The target is a DUF2147 domain-containing protein from Cytophagales, possibly a single domain of it: MLLLICSLFTYSLSPPAPQDIVGTWVNSEQNAHIEIYRDGDTYAGKIVWLKEPTNDQGEPWRDRNNPDESLQGRTIMGMPVLTGLRYDDGEYVDGTLYSAKQGGYADCDAELKSPDELELSISYSWLFSTTRTWTRL

The starting binder is a nanobody, numbered sequentially along its chain: QVQLQESGGGLVQPGGSLRLSCAASGSLDDAIGVGWYRQVPGKERELVATINNKGIIVFADSARGRFTISRGNAKNTVYLQMNNLKPEDTAVYYCWSLEADLFPDETWGQGTQVTVSS

A model of the two together, with the target as the first chain:
């Protein structure tokens, strides 16, 4: 009796397939939607919706703080914010998260906790890190 | 956006003590790090002490064993107790927080002068 219960739990937690991360996700703060897509051998994510898409002048926000001057003119709407997530044995590893507010990058891993729940492990340094949960739209 | 206000700086003799206080305009519960940096004119700001969101405390080598960092009972205050002060500790001390919005964002206080001189 006890062994059958344990077996049912293990079988219900099948690892995701590589493409299962693909789709549109709502970030933890519910102020952006990110479309995750396959980008060659990795997965990337771009902003497809912003709660506040324009500044006080009615103009789209631009990536003005980017350390690459050639990217500073691009709009934040449609820009990539996740890059390089590599599928590895049920997880997505070695990715990068970009912050337009600060013009900075952080290391990022991701794990599907369920079909509709994506957990991001975001590391700014060995000392400062956080976990965020995105939900499928 | 949280604003940070330092107090407690001043002139002290070598071997003396000071307690720096940092008051935030709102809660620091969402900060992934809080702490203190210092700056000597013409040099980069350097770490003195930080507490992360898991309670891990890190000190610069120069501060370890002499300084203590703590958070106040109200969730908007950070303290730096500085003991056995040396002339090399003379600097402007800045309260610092690292907050997560969409992405992490640093917030700095205006600084408080600490001068250790005989």
């Amino acid at each position: 009796m006890l062994l059958l219960i344990c077996s049912l739990f293990t079988y219900s937690l099948s690892p995701p397939a590589p493409q299962d991360i693909v789709g549109t996700w709502v970030n933890s703060e519910q102020n952006a939607h990110i479309e995750i897509y396959r980008d060659g051998d990795t997965y990337a994510g771009k902003i497809v919706w912003l709660k506040e898409p324009t500044n006080d002048q009615g103009e789209p926000w631009r990536d003005r703080n980017n350390p690459d001057e050639s990217l500073q003119g691009r709009t934040i709407m449609g820009m990539p914010v996740l890059t390089g997530l590599r599928y590895d044995d049920g997880e997505y590893v070695d990715g990068t998260l970009y912050s337009a507010k600060q013009g900075g990058y952080a290391d990022c891993d991701a794990e599907l906790k369920s079909p509709d729940e994506l957990e991001l492990s975001i590391s700014y340094s060995w000392l400062f890190s956080t976990t965020r949960t995105w939900t499928r739209l | 956006q949280v604003q940070l206000q330092e107090s407690g700086g001043g002139l002290v003799q070598p071997g003396g003590s000071l307690r720096l206080s940092c008051a935030a305009s709102g809660s620091l519960d969402d900060a992934i790090g809080v702490g203190w940096y210092r700056q000597v004119p013409g040099k980069e700001r350097e770490l003195v002490a930080t507490i992360n969101n898991k309670g891990i405390i890190v000190f610069a080598d120069s501060a370890r064993g002499r300084f203590t960092i703590s958070r106040g009972n109200a969730k908007n205050t950070v303290y730096l107790q500085m003991n056995n002060l040396k002339p090399e500790d003379t600097a402007v001390y800045y309260c610092w927080s690292l907050e997560a919005d969409l992405f992490p964002d640093e917030t700095w206080g205006q600084g408080t002068q600490v001068t250790v001189s005989s």

All structures and binding changes described here are computational predictions, not measurements.

The first design puts Asp101→Ser into the binder's CDR3. According to the prediction, this mutation makes the binder no better or worse at holding the target. It removes a negative charge and leaves a small hydroxyl side chain, but the model cannot place the nanobody reliably with either residue, so there are no dependable contacts to compare. The starting sequence remains the baseline.

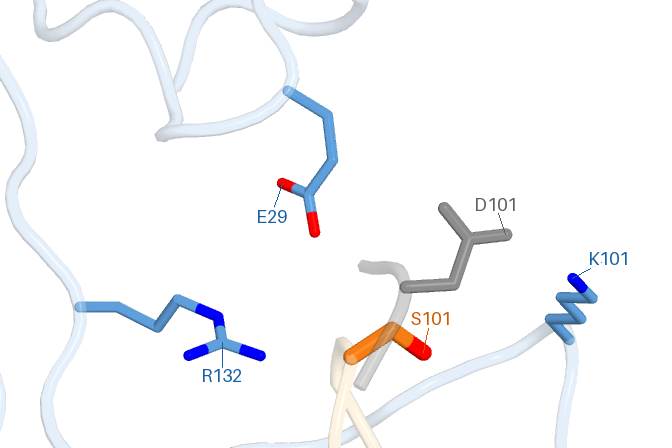
Asp101→Ser near target Glu29, Lys101 and Arg132, with the old side chain in gray, the new one in orange and the target's residues in blue. In every panel, a dashed line is a polar contact in that particular model; only those that persist from model to model count as bonds in the text.

Asp30→Gly in CDR1, together with Pro104→Leu in CDR3, appears beneficial to predicted binding. The nanobody now adopts a defined position. Binder Gly30 brushes target Arg132, while binder Leu104 rests against target Gln102 and Tyr124 and forms a backbone hydrogen bond with target Ser99. Proline has no backbone NH and restricts the shape of a loop, so leucine may help CDR3 settle while also supplying a nonpolar surface for the tyrosine ring. The two contributions cannot be separated, and both mutations enter the baseline.

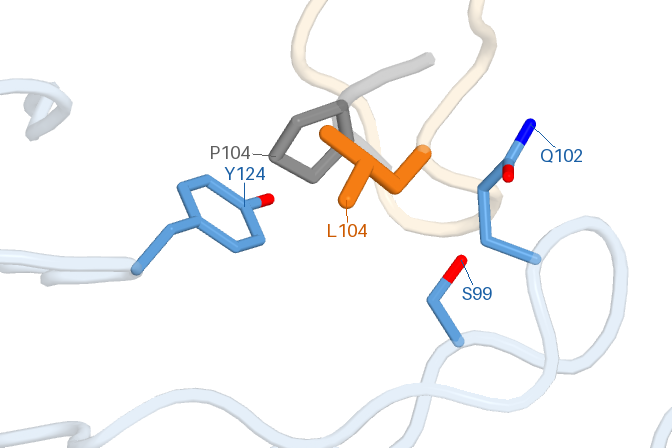
Pro104→Leu with target Ser99, Gln102 and Tyr124.

The next design combines Gly30→Asp, Asn53→Asp, Asp101→Glu and Leu104→Pro, and its predicted affinity goes down. The binding position becomes uncertain again. Besides undoing both earlier mutations, this design alters binder Asn53 in CDR2, which hydrogen-bonds to the backbone of target Ser129, and lengthens an acidic side chain that already lies close to the negative charge of target Glu29. Any of these could contribute, and none is kept.

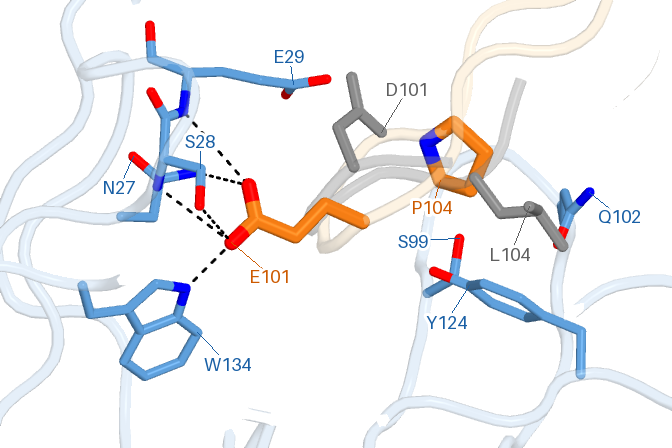
Asp101→Glu and Leu104→Pro among target Asn27, Ser28, Glu29, Ser99, Gln102, Tyr124 and Trp134.

There is reason to expect that Ile57→Ala, in the binder's CDR2, makes binding neither stronger nor weaker. Neither residue makes a persistent contact with the target, so trimming the side chain seems to take nothing from the interface. The baseline keeps isoleucine.

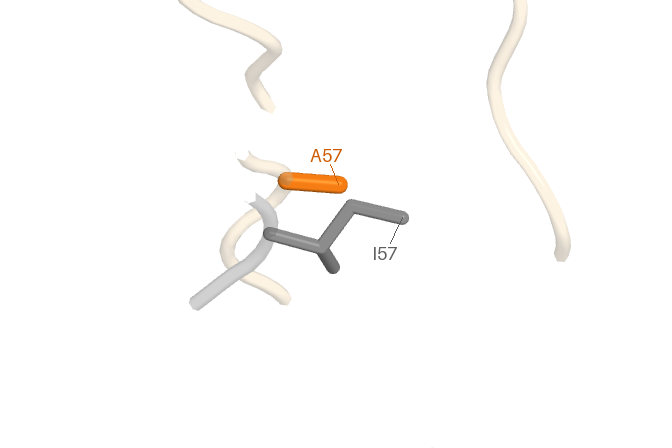
Ile57→Ala, with no target residue close enough to be drawn.

According to the prediction, Asn53→Tyr makes the binder much worse at holding the target. In the baseline, the small amide of this CDR2 residue hydrogen-bonds to the backbone of Ser129 in a target strand. With tyrosine, no reliable complex emerges. A backbone partner offers little freedom in distance or angle, and a large ring probably cannot put its hydroxyl where the amide sat. Asparagine stays.

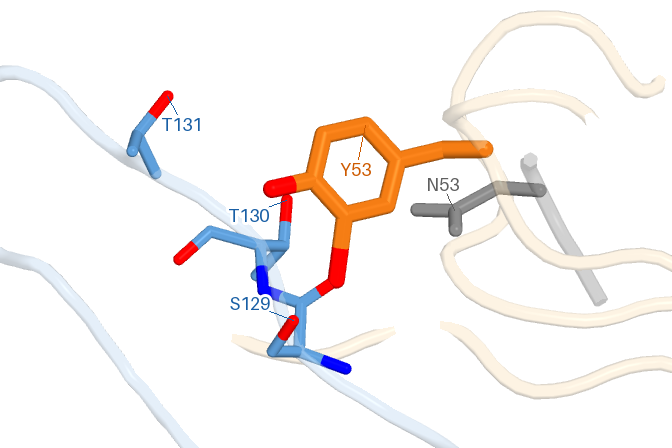
Asn53→Tyr beside target Ser129, Thr130 and Thr131.

Gly33→Phe, in the binder's CDR1, appears strongly detrimental to predicted binding. The glycine only grazes target Phe128, which might suggest room for a second aromatic ring, yet the mutant has no well-defined position on the target. A light contact from glycine need not mean an empty cavity: having no side chain may be what allows the close approach. The baseline is unchanged.

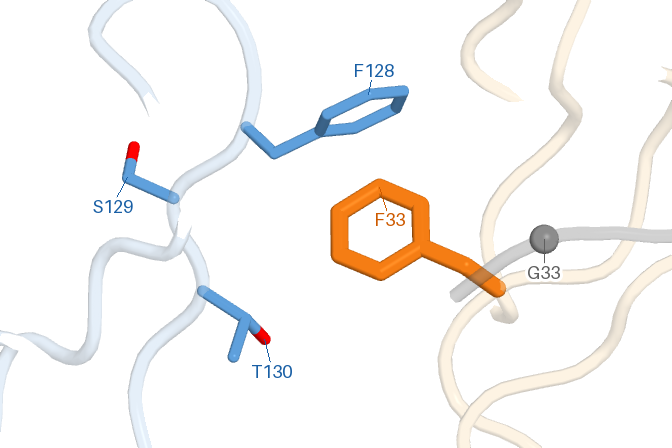
Gly33→Phe beside target Phe128, Ser129 and Thr130.

With Val58→Gln in CDR2 and Leu104→Ile in CDR3, predicted affinity stays about level. Binder Gln58 retains valine's contact with target Leu127 but loses the one with Trp126. Binder Ile104 preserves the backbone hydrogen bond to target Ser99 and the contacts with Gln102 and Tyr124, and also leans on Ser99, as suits a similar aliphatic residue. Elsewhere, binder Gln1 gains a hydrogen bond to target Lys101 and binder Phe103 reaches target Ala32, while binder Asn52 stops resting against target Leu127. These exchanges seem to balance, and neither mutation is adopted.

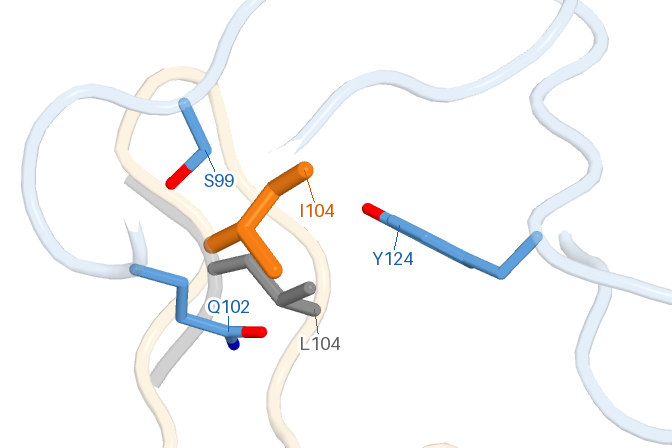
Leu104→Ile with target Ser99, Gln102 and Tyr124.

There is reason to expect that Gly30→Arg, Ile32→Leu, Asn52→Gly and Asn53→Tyr together make binding much weaker. The model no longer finds a dependable arrangement. In the baseline, binder Ile32 lies against target Tyr124, Phe128 and Thr130, and binder Asn52 hydrogen-bonds to the backbone of target Leu127, a bond for which glycine has no side chain. Arginine at binder position 30 could also bring positive charge toward target Arg132. Since Tyr53 is very damaging alone, the other mutations cannot be judged from this design, which is set aside.

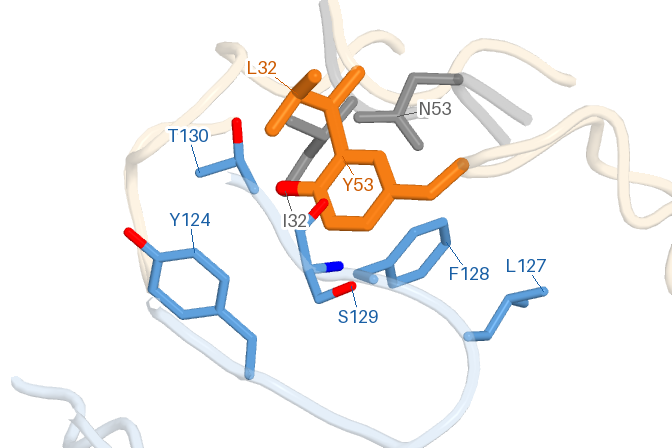
Ile32→Leu and Asn53→Tyr, laid onto the baseline pose, with target Tyr124, Leu127, Phe128, Ser129 and Thr130.

According to the prediction, the combination of Ile32→Glu, Thr50→Leu, Val58→Phe and Leu102→Tyr makes the binder far worse at holding the target. Its placement becomes unreliable. Glutamate introduces charge where binder Ile32 met aromatic rings, and tyrosine brings a larger, more polar group where binder Leu102 met target Ile34 and Val81. The two CDR2 mutations add bulk near target Leu127. Buried charge and crowding are both plausible causes, and the baseline stands.

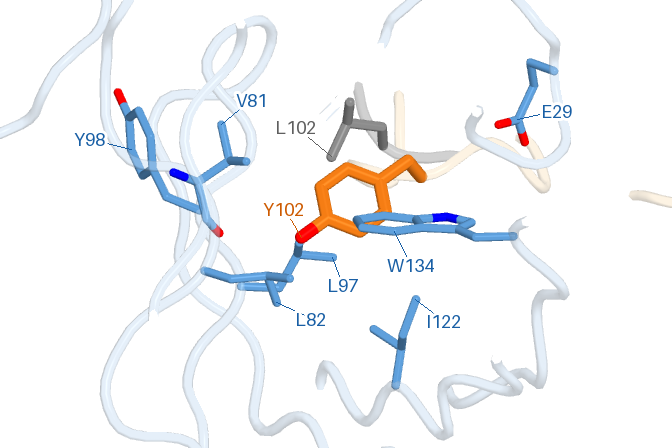
Leu102→Tyr, laid onto the baseline pose, with target Glu29, Val81, Leu97, Ile122 and Trp134.

The set Gly33→Ser, Leu98→Ile, Asp101→Arg and Leu102→Thr appears highly detrimental to predicted binding. No trustworthy complex remains. Arginine at binder position 101 might seem a natural partner for target Glu29, but any such benefit fails to rescue this design. The accompanying mutations alter binder Gly33 and Leu98, both next to target Phe128, and shorten the nonpolar side chain that reached target Ile34 and Val81. The cause is not isolated, and all four are dropped.

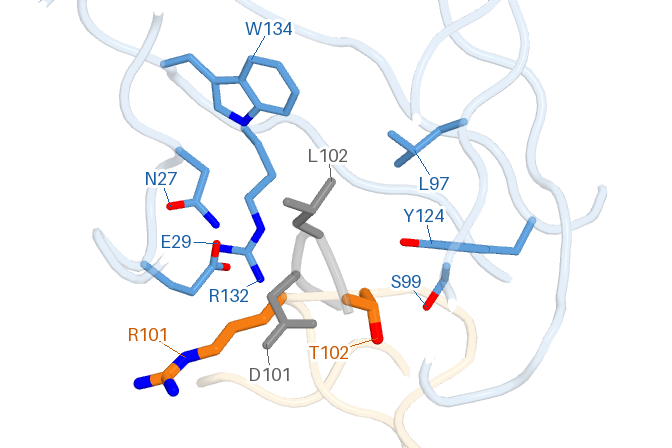
Leu102→Thr and Asp101→Arg, laid onto the baseline pose, with target Asn27, Glu29, Leu97, Tyr124, Arg132 and Trp134.

For Lys54→His, Asp101→Thr, Phe103→His and Leu104→Trp together, predicted affinity falls sharply. The nanobody's position is again unresolved. Baseline Lys54 hydrogen-bonds to target Ser129, and baseline Phe103 sits against target Asn31, Ile47 and Leu50. Histidine has less reach than the former and is more polar than the latter, while tryptophan may crowd the place of binder Leu104 beside target Tyr124. The losses could be shared among these sites. Nothing is carried forward.

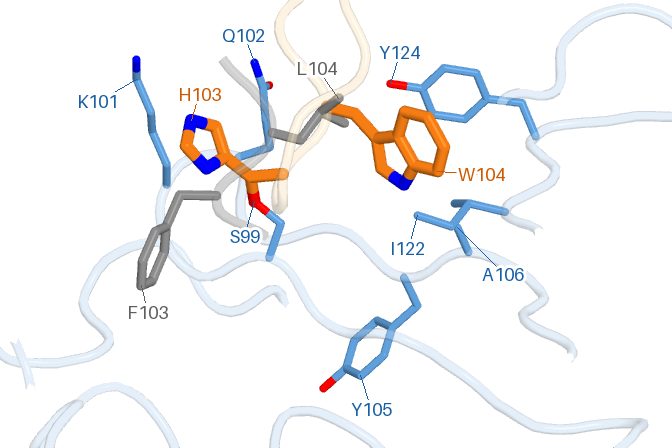
Phe103→His and Leu104→Trp with target Ser99, Lys101, Gln102, Tyr105, Ile122 and Tyr124.

There is reason to expect that Gly30→Arg, Thr50→Ser, Leu102→Tyr and Phe103→Leu jointly make binding weaker. Here the nanobody shifts on the target. Binder Tyr102 leaves target Ile34 and Val81 and hydrogen-bonds to target Glu29, Trp134 and, through a backbone bond, Tyr124. Binder Leu103 leaves the patch around target Ile47 and Leu50 for a stretch from Ser99 to Ala106. Binder Arg30 finds no lasting partner, and Ser50 touches the target as lightly as threonine did. Binder Asn53 and Lys54 lose their bonds to target Ser129, and binder Ile32 loses target Thr130. The new hydrogen bonds apparently do not repay what is given up, so the baseline holds.

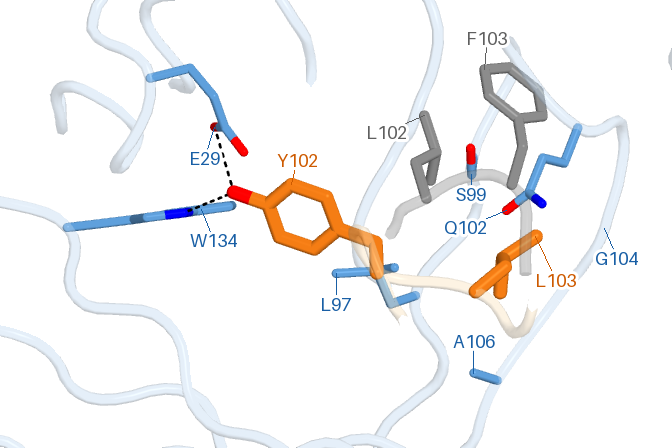
Leu102→Tyr and Phe103→Leu, with the old binder laid onto the new pose, among target Glu29, Leu97, Ser99, Gln102, Ala106 and Trp134.

According to the prediction, Asn53→Gln makes the binder worse at holding the target. Glutamine keeps the amide and adds only a methylene group, yet the complex becomes uncertain. Taken with the tyrosine result, this suggests that the hydrogen bond to the backbone of target Ser129 depends on asparagine's length as well as its chemistry. Asn53 is retained.

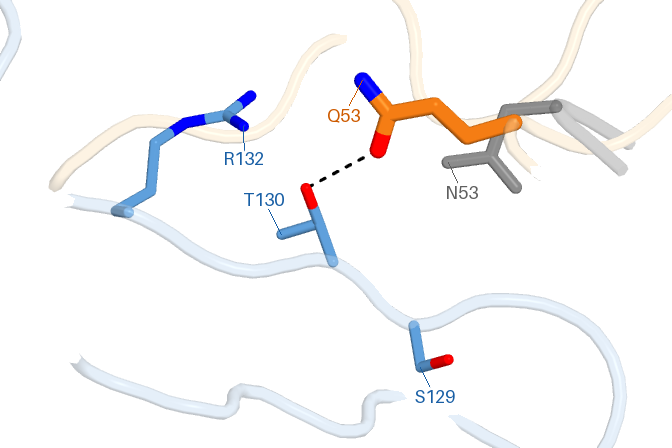
Asn53→Gln near target Ser129, Thr130 and Arg132.

A design carrying Val58→Phe, Leu98→Pro, Ala100→Leu and Asp101→Asn appears severely detrimental to predicted binding. It cannot be placed with confidence. In the baseline, binder Leu98 contacts target Phe128, and binder Ala100 lies against target Tyr124 while forming a backbone hydrogen bond with target Arg132. Proline could distort this part of CDR3, and leucine may be too large for the alanine's position. Any relief from removing the charge near target Glu29 is hidden among these changes, and the design is discarded.

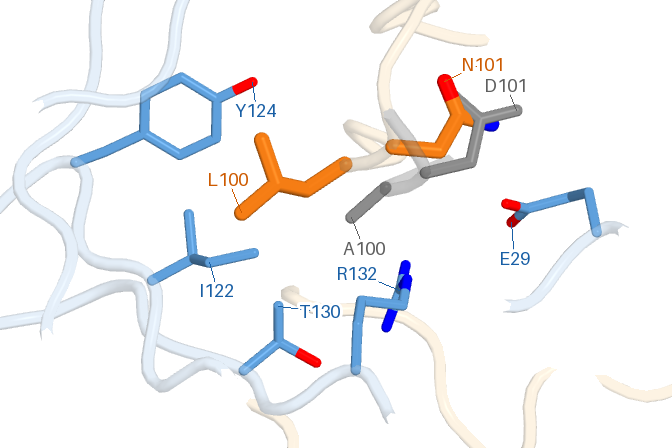
Asp101→Asn and Ala100→Leu with target Glu29, Ile122, Tyr124, Thr130 and Arg132.

With Thr50→Val, Val58→Lys, Glu99→Arg and Phe103→Trp, predicted affinity rises sharply. Binder Glu99 had no stable contact, whereas Arg99 just reaches target Glu29, replacing a like charge with a complementary one. Binder Trp103 keeps target Ile47 and Leu50, adds Ile76 and Lys101, and hydrogen-bonds to Asn31. In CDR2, Val50 still skims target Leu127 and Phe128, and Lys58 keeps Leu127 but not Trp126. Binder Asp101 gains contact with target Asn27 and Ser28.

There are apparent costs too: binder Asp105 comes close to the like charge of target Glu29, binder Lys54 loses its bond to target Ser129, and binder Glu106 leaves target Gln102. No single mutation can be credited, and all four pass into the baseline.

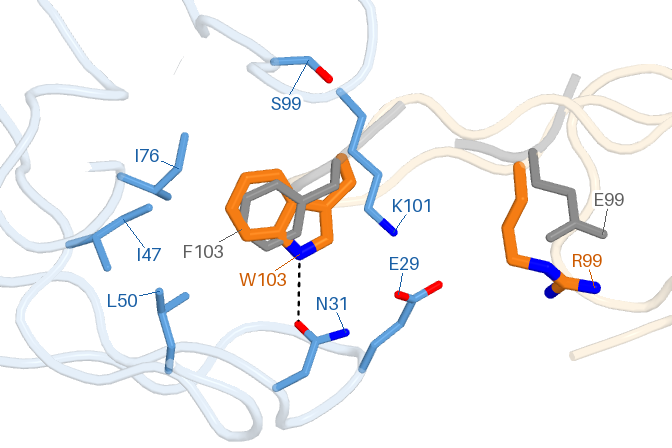
Phe103→Trp and Glu99→Arg with target Glu29, Asn31, Ile47, Leu50, Ile76 and Lys101.

There is reason to expect that Ile32→Lys makes binding much weaker. The CDR1 isoleucine sits against Tyr124, Phe128 and Thr130 on the target's strands, and the lysine variant has no reliable position. A compact hydrophobic side chain probably suits this surface better than a long, charged one that must give up water to fit. Isoleucine remains in the baseline.

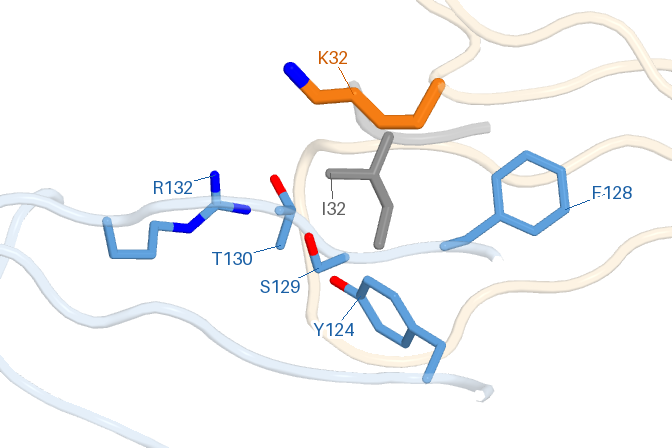
Ile32→Lys with target Tyr124, Phe128, Ser129, Thr130 and Arg132.

According to the prediction, Trp103→Phe makes the binder better at holding the target. Phenylalanine keeps target Ile47, Leu50 and Lys101 but gives up Ile76 and the hydrogen bond to Asn31. The backbone bond to target Ser99 passes from binder Leu104 to Leu102, binder Glu106 regains target Gln102, and binder Ile32 loses target Tyr124. These contacts do not clearly explain the gain, though the smaller ring may let CDR3 seat more comfortably. The reversal does imply that the earlier advance came from among Val50, Lys58 and Arg99. This design becomes the baseline.

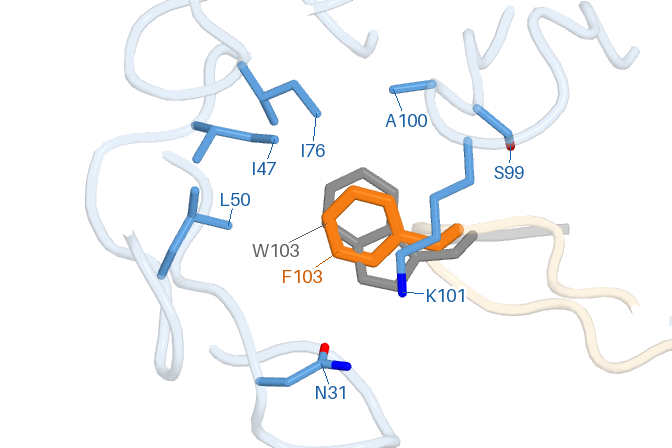
Trp103→Phe with target Asn31, Ile47, Leu50, Ile76 and Lys101.

Phe103→Met appears strongly detrimental to predicted binding. The nanobody shifts, and methionine lies against target Gln102 and Gly104 instead of Ile47, Leu50 and Lys101. Binder Arg99 loses a salt bridge with target Glu29, binder Asp101 loses a hydrogen bond to target Asn27, and binder Ile32 trades target Thr130 for Tyr124. Hydrophobicity alone seems insufficient here, and a flat, rigid ring may be needed to hold the loop in place. The baseline keeps phenylalanine.

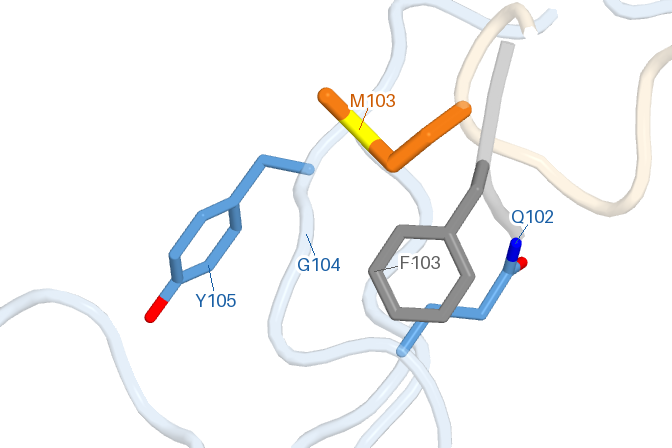
Phe103→Met, with the old binder laid onto the new pose, beside target Gln102, Gly104 and Tyr105.

The best design overall carries Asp30→Gly, Thr50→Val, Val58→Lys, Glu99→Arg and Pro104→Leu. It has a confidently modelled interface and is predicted to bind far better than the start: QVQLQESGGGLVQPGGSLRLSCAASGSLDGAIGVGWYRQVPGKERELVAVINNKGIIKFADSARGRFTISRGNAKNTVYLQMNNLKPEDTAVYYCWSLRADLFLDETWGQGTQVTVSS

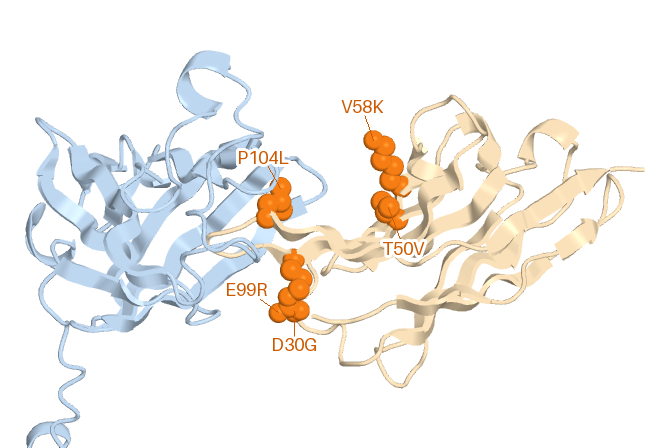
The whole final complex, with the target in pale blue, the binder in pale orange and the side chains that differ from the start as orange spheres.

The predictions favor a binder whose CDR3 covers the target's nonpolar strand residues. Binder Leu102 reaches target Ile34, Ile47, Val81 and Trp134, and binder Phe103 sits on target Ile47 and Leu50. At position 103, phenylalanine is preferred to tryptophan and greatly preferred to methionine. A small Ala100 and an aliphatic residue at 104, leucine or isoleucine, meet target Tyr124. Backbone hydrogen bonds join binder Gly30 and Ala100 to target Arg132, and binder Leu102 to target Ser99.

Around target Leu127 to Thr130, the predictions favor close fit. Binder Ile32, Trp96 and Leu98 gather against target Phe128 with glycine at 33, while binder Asn52 and Asn53 bond to the target's backbone and Lys54 to its Ser129. Binder position 57 tolerates trimming. Polar residues complete the interface: binder Arg99 pairs with target Glu29, Asp105 with target Lys101, and Glu106 with target Gln102. Binder Asp101 hydrogen-bonds to target Asn27 and Trp134 despite the nearby charge of Glu29, although these polar contacts are not tested individually in the settled complex.

The clearest things to avoid in the binder are lysine at 32, a bulky ring at 33, side chains longer than asparagine at 53 and a flexible chain in place of the ring at 103. Proline at 104 and polar replacements at 102 are also suspect, though that evidence comes from designs with several mutations.